# Nanobody variants against a TusE homolog

The nanobody covered a surface of the sulfurtransferase TusE homolog made up of the N-terminal strands, their adjoining loops and the glutamate-rich end of a nearby helix. All structures and binding effects described here were computed, and none was measured.

Target sequence: MTMEAVIANRPVEVNEQGYLLDMNQWDKEIARGIALEEGIELTDRHFEVLNYLRKEQESGTALSIRRVGKSGVVDIKEFYALFPEGPLKKASRIAGIPKPASCI

Starting nanobody: QLQLVESGGGLVQAGGSLRLSCTASGRVFSMGWFRQGPGKEREFVARILWNGVITYYADSVKGRFTISRDNAKNTLYLQMNSLKSEDTAVYYCAAVSGLAPGRLAPIDSWGKGTRVTVSS

The two are predicted to dock like this:
Amino acid sequence: MTMEAVIANRPVEVNEQGYLLDMNQWDKEIARGIALEEGIELTDRHFEVLNYLRKEQESGTALSIRRVGKSGVVDIKEFYALFPEGPLKKASRIAGIPKPASCI
Amino acid sequence: QLQLVESGGGLVQAGGSLRLSCTASGRVFSMGWFRQGPGKEREFVARILWNGVITYYADSVKGRFTISRDNAKNTLYLQMNSLKSEDTAVYYCAAVSGLAPGRLAPIDSWGKGTRVTVSS
Repeated sequence: MTMEAVIANRPVEVNEQGYLLDMNQWDKEIARGIALEEGIELTDRHFEVLNYLRKEQESGTALSIRRVGKSGVVDIKEFYALFPEGPLKKASRIAGIPKPASCI
Repeated sequence: QLQLVESGGGLVQAGGSLRLSCTASGRVFSMGWFRQGPGKEREFVARILWNGVITYYADSVKGRFTISRDNAKNTLYLQMNSLKSEDTAVYYCAAVSGLAPGRLAPIDSWGKGTRVTVSS
């Protein structure tokens, strides 16, 4: 089921779980709006991680918490600090990329 | 226990407009509207975050319905324009209380509903 979300006064298409259907709909203001719904105020450090995730998705790379932790961009401890309670799912949604296939 | 009271339902001609209201007895994180048409399952219509940053709409109502809220009055609104006979339903106010943001989270509370009938 497809929904319209209005974020930062812009209509975007999302799935039932609130993931953007097209990652090209994304910018920093969309990211900030989604993050506020997750209870997160984005910092420059958050955006470093979000941009990494977007680049990996554009390259077709499968994402996992383990791969993120080995990336050199963020370790697992900091990843959980930035995106508490399910960091890969939260970070993927805020980054405007698809729901990850793996939670690990 | 959170209480939700809807109002504003009624009979309206196709192409017309109605505005629904829902007053909550306390603070809620996210509020929304669902509807149940004759012989159908209850379906999602629209949802809004407490601060209005994100609103969500079902594809069947986008461009025609607008959800909003007045936090000073703990009141949710649904402005329904360009109504169609397919919009005939009982409209339910729904709330998720607490800080579990995002998505179509499980509903904590339901109103009793307000009936909207769109005549052709």

Residues are numbered sequentially along each chain, not by an antibody scheme. At the start, binder T55 and Y57 made backbone hydrogen bonds with target V6 and E4, while binder L49, I54 and Y56 gathered around target E37. Each trial was built on and compared with the reference, the best design up to that point, and changes were carried forward only when they improved on it.

## Trial 1: P101L

Binder P101, in the CDR3 loop, only grazed target E37 and E38. As a result of P101L, predicted affinity decreased sharply. The variant could not be placed reliably on the target, so its contacts were unknown. Proline restricts the backbone and may have held the loop in a useful shape.

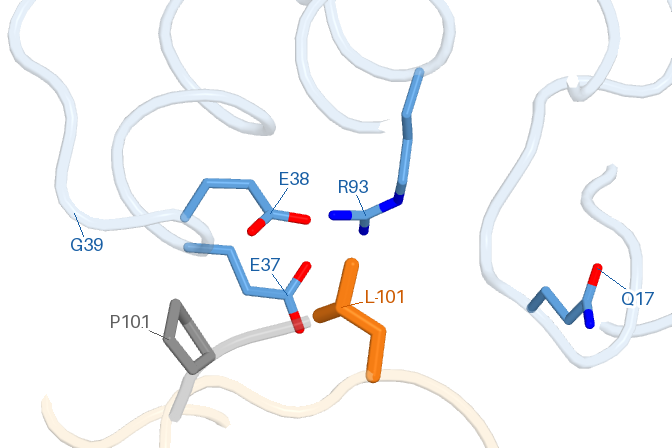
P101L laid onto the reference pose near target E37 and E38, with the old side chain gray, the new one orange and target residues blue. Only one of the repeated predictions is pictured each time, with dashes for its possible hydrogen bonds; the text goes by what most predictions agree on, which may be fewer bonds.

## Trial 2: L104G

Binder L104, also in CDR3, rested against target E16. Edited by L104G, the binder was predicted to bind much less strongly. No dependable complex emerged. Glycine removes the side chain and loosens the backbone, and either effect could have been responsible.

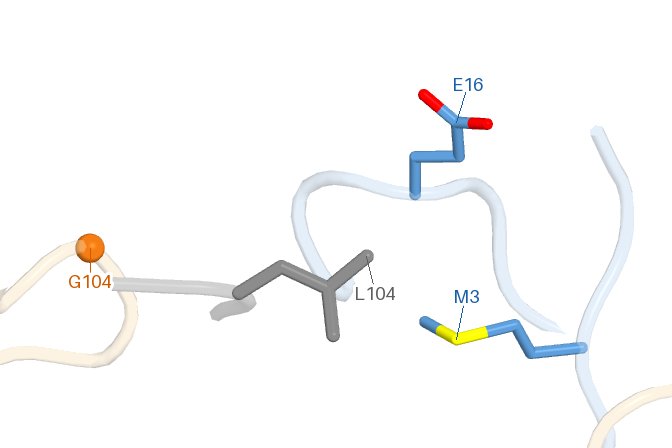
L104G laid onto the reference pose beside target M3 and E16.

## Trial 3: Y56W/R103E

Binder Y56, just after CDR2, packed against target A5, V14 and E37 and hydrogen-bonded to E37 and R93. Binder R103, in CDR3, brushed target E16, Q17, G18, E37, E38 and R93. For Y56W/R103E, the model expected binding to fall steeply. The binding geometry was uncertain. Tryptophan lacks the tyrosine hydroxyl, and glutamate brings negative charge toward an acidic surface, but this trial could not separate their effects.

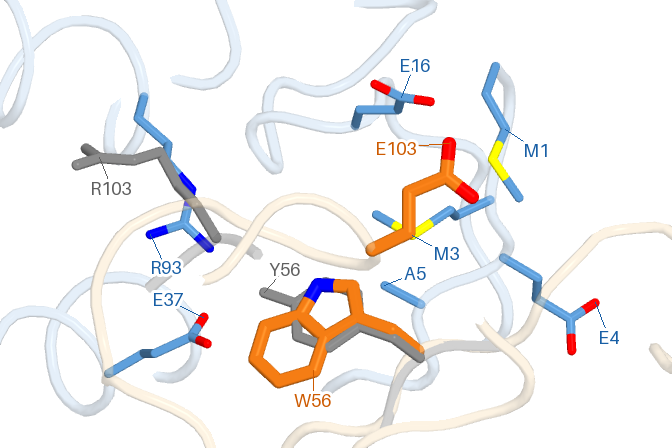
Y56W/R103E laid onto the reference pose near target A5, E16, E37 and R93.

## Trial 4: I54M

Binder I54, in CDR2, lay between I7 on the target strand and G33 and E37 on the helix. The computed call on I54M was far worse binding. No new contacts could be assigned with confidence. Methionine is hydrophobic too, but its longer, flexible chain perhaps fitted this space poorly.

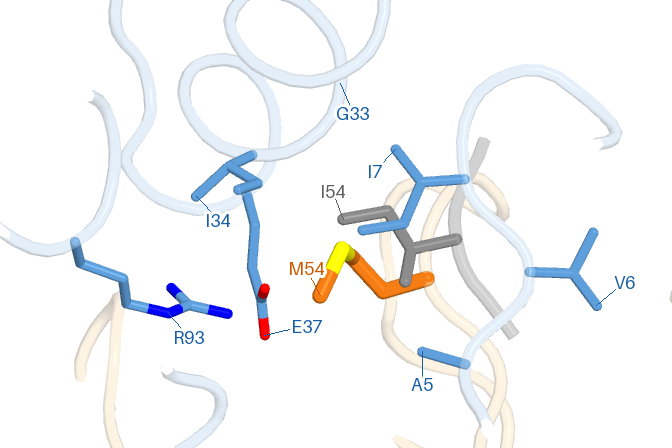
I54M with target I7, G33, I34 and E37.

## Trial 5: I54F

The same isoleucine, bridging target I7 and the helix, was changed to phenylalanine. I54F amounted to a large downgrade in predicted binding. The modelled placement was unreliable, although a rigid aromatic ring could plausibly have crowded the space between strand and helix.

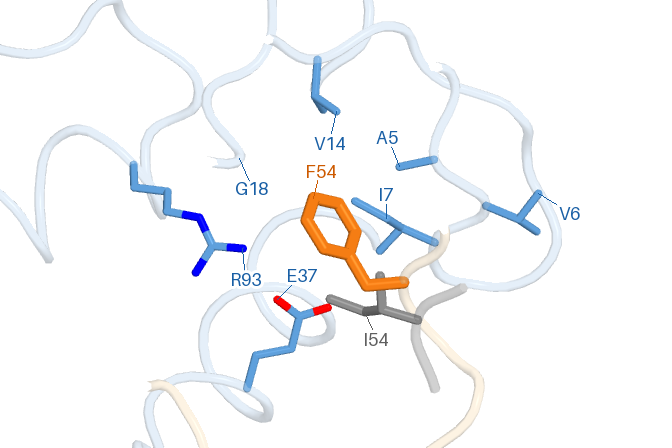
I54F with target A5, I7, V14 and E37.

## Trial 6: I54L

I54L kept the size of the side chain touching target I7, G33 and E37 but moved its branch point. In terms of predicted binding, it was a long step backward from the reference. The variant found no convincing pose. Since even an isomer failed to substitute, the position probably depended on shape, or on the preference of β-branched residues for an extended backbone.

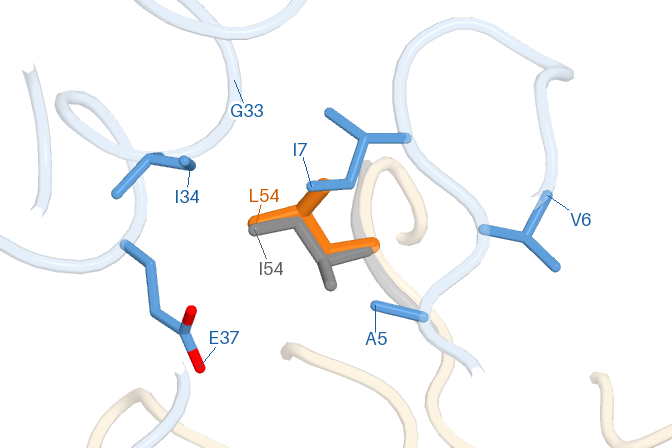
I54L laid onto the reference pose near target I7, G33 and E37.

## Trial 7: L49R

Binder L49, in CDR2, packed against target E37. As a result of L49R, computed affinity dropped greatly. No trustworthy contacts were obtained. Arginine can pair with glutamate, but a glutamate also has nonpolar carbons, and leucine may have been better suited to covering them.

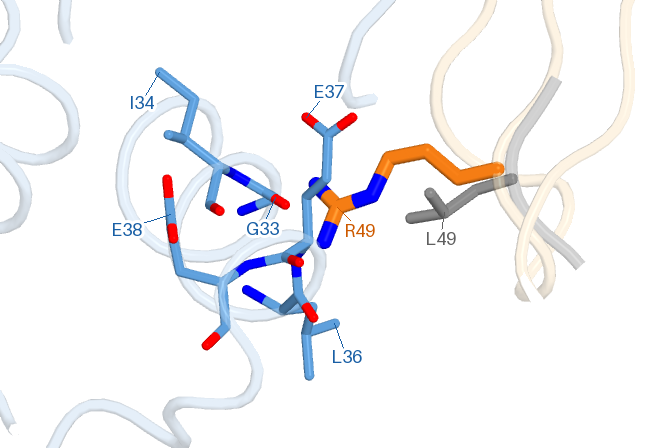
L49R laid onto the reference pose near target L36, E37 and E38.

## Trial 8: Y56W

Here Y56W was made alone, replacing the ring that lay on target A5 and V14 and hydrogen-bonded to E37 and R93. So edited, the binder was expected to bind far less strongly. Its position on the target was unresolved, with extra bulk and the missing hydroxyl both possible causes. This change sufficed for a loss like that in trial 3, leaving the effect of R103E unknown.

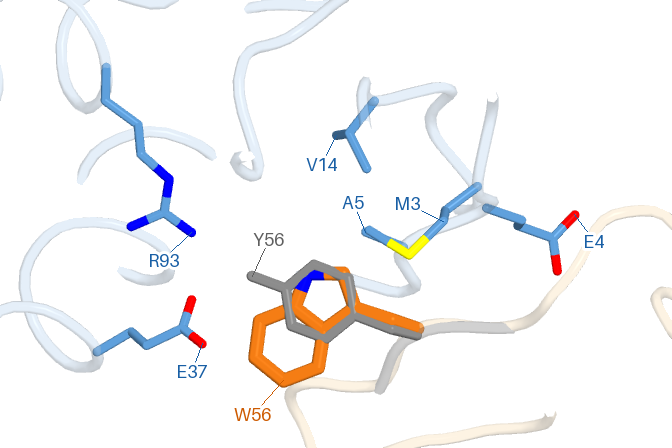
Y56W laid onto the reference pose near target A5, V14, E37 and R93.

## Trial 9: L49K

L49K put a slender, positively charged side chain in place of the leucine against target E37. The model expected binding to fall a long way. No clear bound arrangement was found. As with arginine, opposite charge apparently could not make up for the packing of leucine.

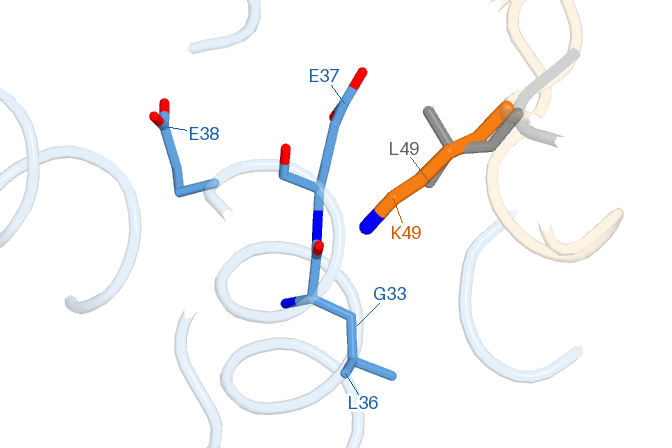
L49K laid onto the reference pose near target G33, L36 and E37.

## Trial 10: L49H

The leucine beside target E37 was next exchanged for histidine, a polar ring. For L49H, the predicted verdict was much weaker binding. Its contacts remained uncertain. Histidine is usually neutral, so the losses at this position more likely reflected the missing aliphatic side chain than added charge alone.

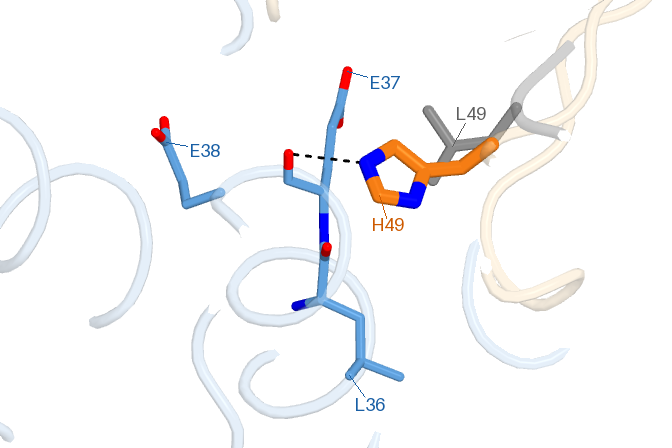
L49H with target L36, E37 and E38.

## Trial 11: L49N/Y56K

Binder L49 and Y56 both touched target E37, and Y56 also reached A5, V14 and R93. L49N/Y56K was modelled as a severe downgrade to binding. The complex was poorly defined. Both changes reduced nonpolar surface around target E37, a plausible cause, but neither could be blamed individually.

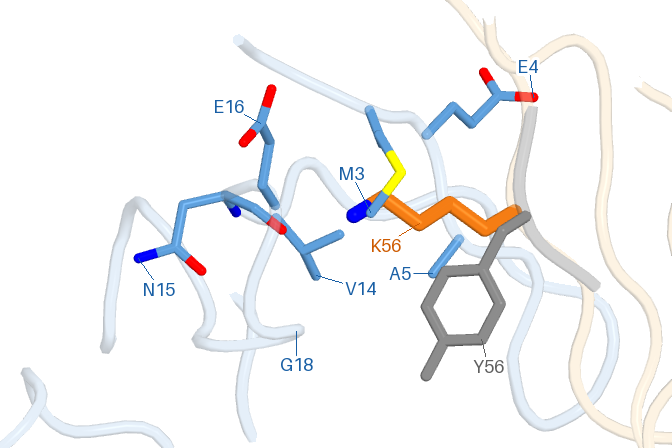
Y56K, from L49N/Y56K, laid onto the reference pose near target A5, V14 and E16.

## Trial 12: P101H

P101H replaced the CDR3 proline that lightly touched target E37 and E38. In computed binding, it was a major step back from the reference. The histidine had no contacts that could be trusted. With leucine and histidine faring alike, the proline's compact ring or backbone constraint seemed to matter more than its sparse contacts suggested.

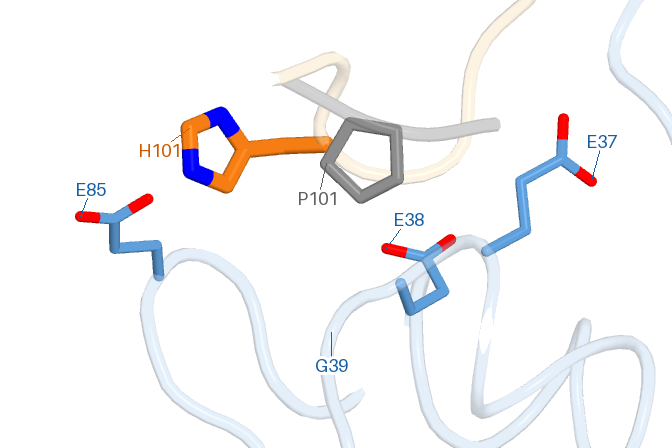
P101H with target E37, E38 and G39.

## Trial 13: Y56I

Binder Y56, spanning from target A5 and V14 to E37 and R93, was changed to isoleucine. As a result of Y56I, predicted affinity decreased greatly. No secure pose was obtained. Isoleucine retained hydrophobic character, but it offered no side-chain hydrogen bonds and probably lacked the reach of tyrosine.

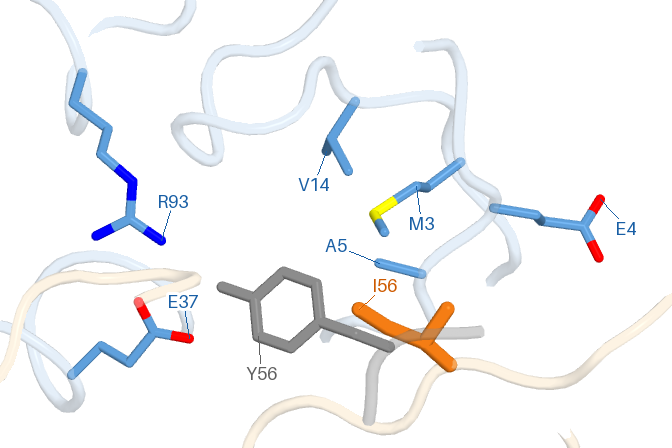
Y56I with target A5, V14, E37 and R93.

## Trial 14: Y56V/P101K

Y56V/P101K shortened the side chain that hydrogen-bonded to target E37 and R93 and replaced the proline skimming E37 and E38. With these changes, the binder was predicted to bind much more weakly. Its placement was again doubtful. Other substitutions at each position had been costly alone, so either change could have contributed.

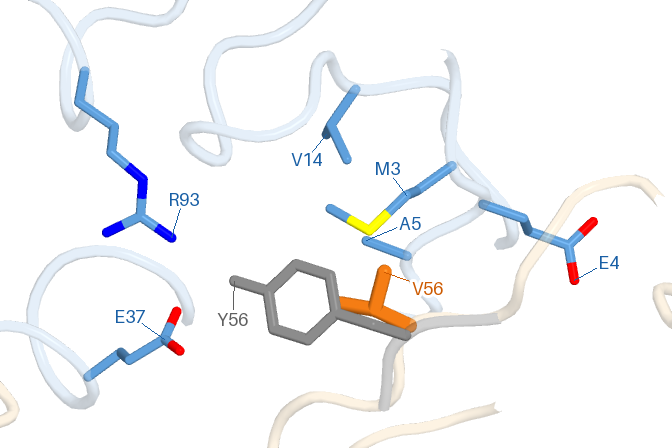
Y56V, from Y56V/P101K, laid onto the reference pose near target A5, V14, E37 and R93.

## Trial 15: I54S

I54S placed a small polar residue where isoleucine had met target I7, G33 and E37. The model expected binding to fall sharply. It gave no reliable picture of the interface. Serine probably left the space underfilled, consistent with a need for the particular shape of isoleucine. The starting design remained the reference.

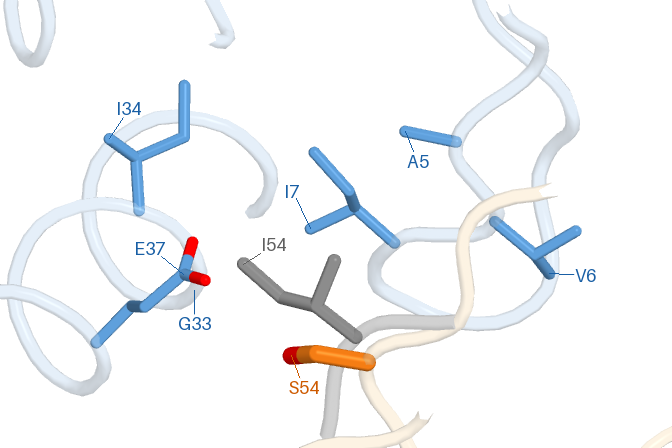
I54S laid onto the reference pose near target I7, G33 and E37.

## Trial 16: T55K/L99R

Binder T55, at the end of CDR2, made a backbone hydrogen bond with target V6, while L99 in CDR3 had no consistent target contact. The computed call on T55K/L99R was better binding, and both changes entered the reference.

K55 kept the bond to target V6, which required no side-chain atoms, and R99 came into light contact with target L36, E37, E38 and G39. Elsewhere, binder V53 gained a backbone hydrogen bond with target A8, and binder Y56 gained packing against target M3. Added positive charge may have suited the acidic surface, and the longer strand pairing may have helped, but neither change was tested alone.

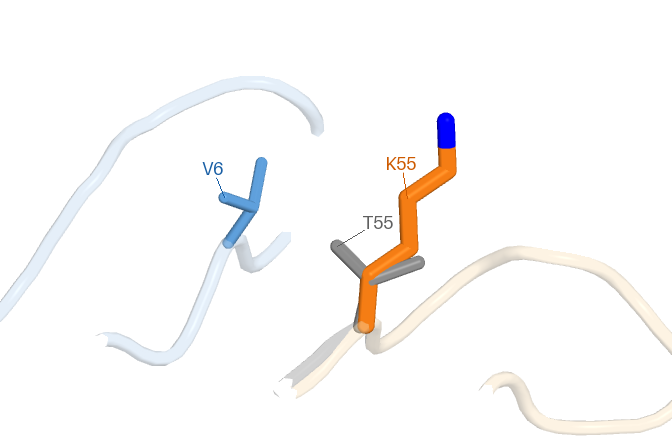
T55K, from T55K/L99R, beside target V6.

## Trial 17: R103P

In the new reference, binder R103 packed against target M3 and E16 and made both a backbone hydrogen bond and a salt bridge with E16. R103P amounted to a large upgrade in predicted binding and was carried forward.

P103 lost those polar bonds but lay against target M3, E16 and Q17. Nearby, binder P101 now packed against target E37 and E38, and the backbone of binder G102 hydrogen-bonded to E37. Binder R47 lost a salt bridge with target E37, binder Y56 its contact with M3, and binder D59 a hydrogen bond to T2. Proline probably stiffened CDR3 in a shape that fitted the target well enough to outweigh these losses.

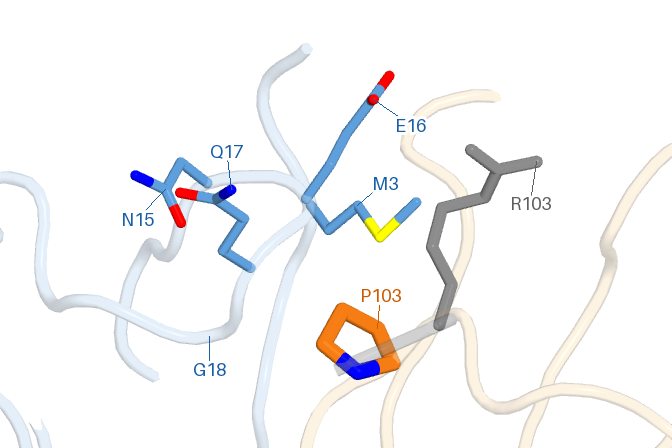
R103P with target M3, E16, Q17 and G18.

## Trial 18: V28A

Binder V28, in CDR1, made no persistent contact with the target. In terms of predicted binding, V28A was an improvement over the reference, and it was kept.

A28 likewise had no steady partner, but binder R99 gained hydrogen bonds to the backbone of target L36 and E37. The smaller side chain may have let the neighbouring loops settle differently, although contacts at position 28 did not explain the gain.

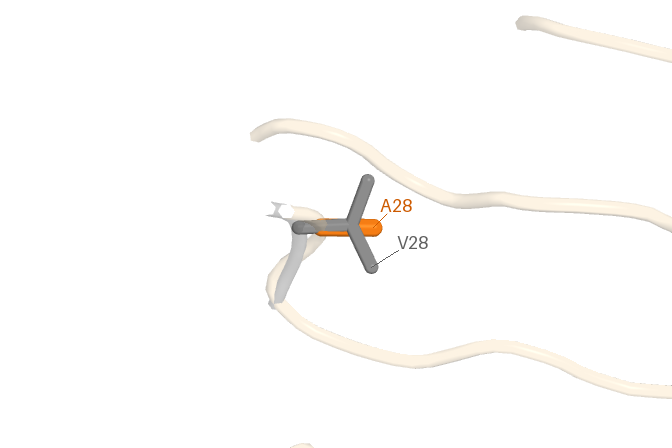
V28A, with no target residue close enough to be drawn.

## The design with V28A/T55K/L99R/R103P

The best design of the series carried V28A/T55K/L99R/R103P. It ranked far above the start in predicted binding, and its interface was modelled with confidence.

Final nanobody: QLQLVESGGGLVQAGGSLRLSCTASGRAFSMGWFRQGPGKEREFVARILWNGVIKYYADSVKGRFTISRDNAKNTLYLQMNSLKSEDTAVYYCAAVSGRAPGPLAPIDSWGKGTRVTVSS

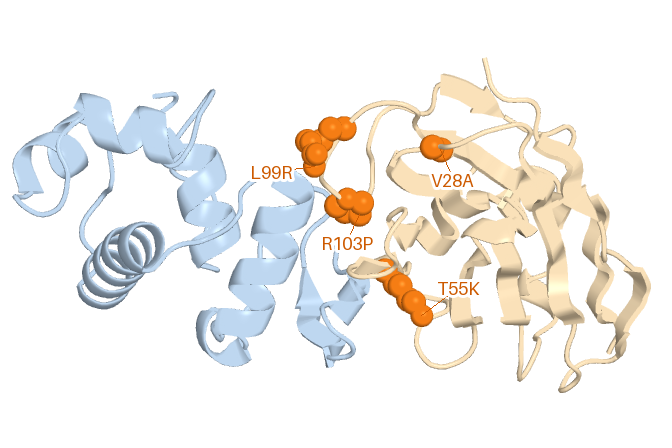
The whole final complex, with the target pale blue, the binder pale orange and the side chains changed by V28A/T55K/L99R/R103P as orange spheres.

## What the target wants from a binder

The predictions favored backbone pairing of binder positions 53, 55 and 57 with target A8, V6 and E4, together with close packing around target E37. That packing called for aliphatic leucine at binder position 49, β-branched isoleucine at 54, and tyrosine at 56, which combined an aromatic ring with hydrogen bonds to target E37 and R93. Binder F29 against target E37, F44 against M3 and the salt bridge from K62 to E13 also formed part of the interface but were never varied.

In CDR3, the predictions favored prolines at 101 and 103, with the G102 backbone bonded to target E37, and leucine at 104 against target M3 and E16. Positive residues were favored as a pair at binder positions 55 and 99, with R99 reaching the end of the target helix, and alanine was preferred to valine at 28.

The changes to avoid were polar or charged replacements at 49, altered size or branching at 54, loss of the tyrosine at 56 or the proline at 101, and glycine at 104. Even on this acidic surface, the predictions did not favor adding positive charge at the expense of a side chain already packed against target E37.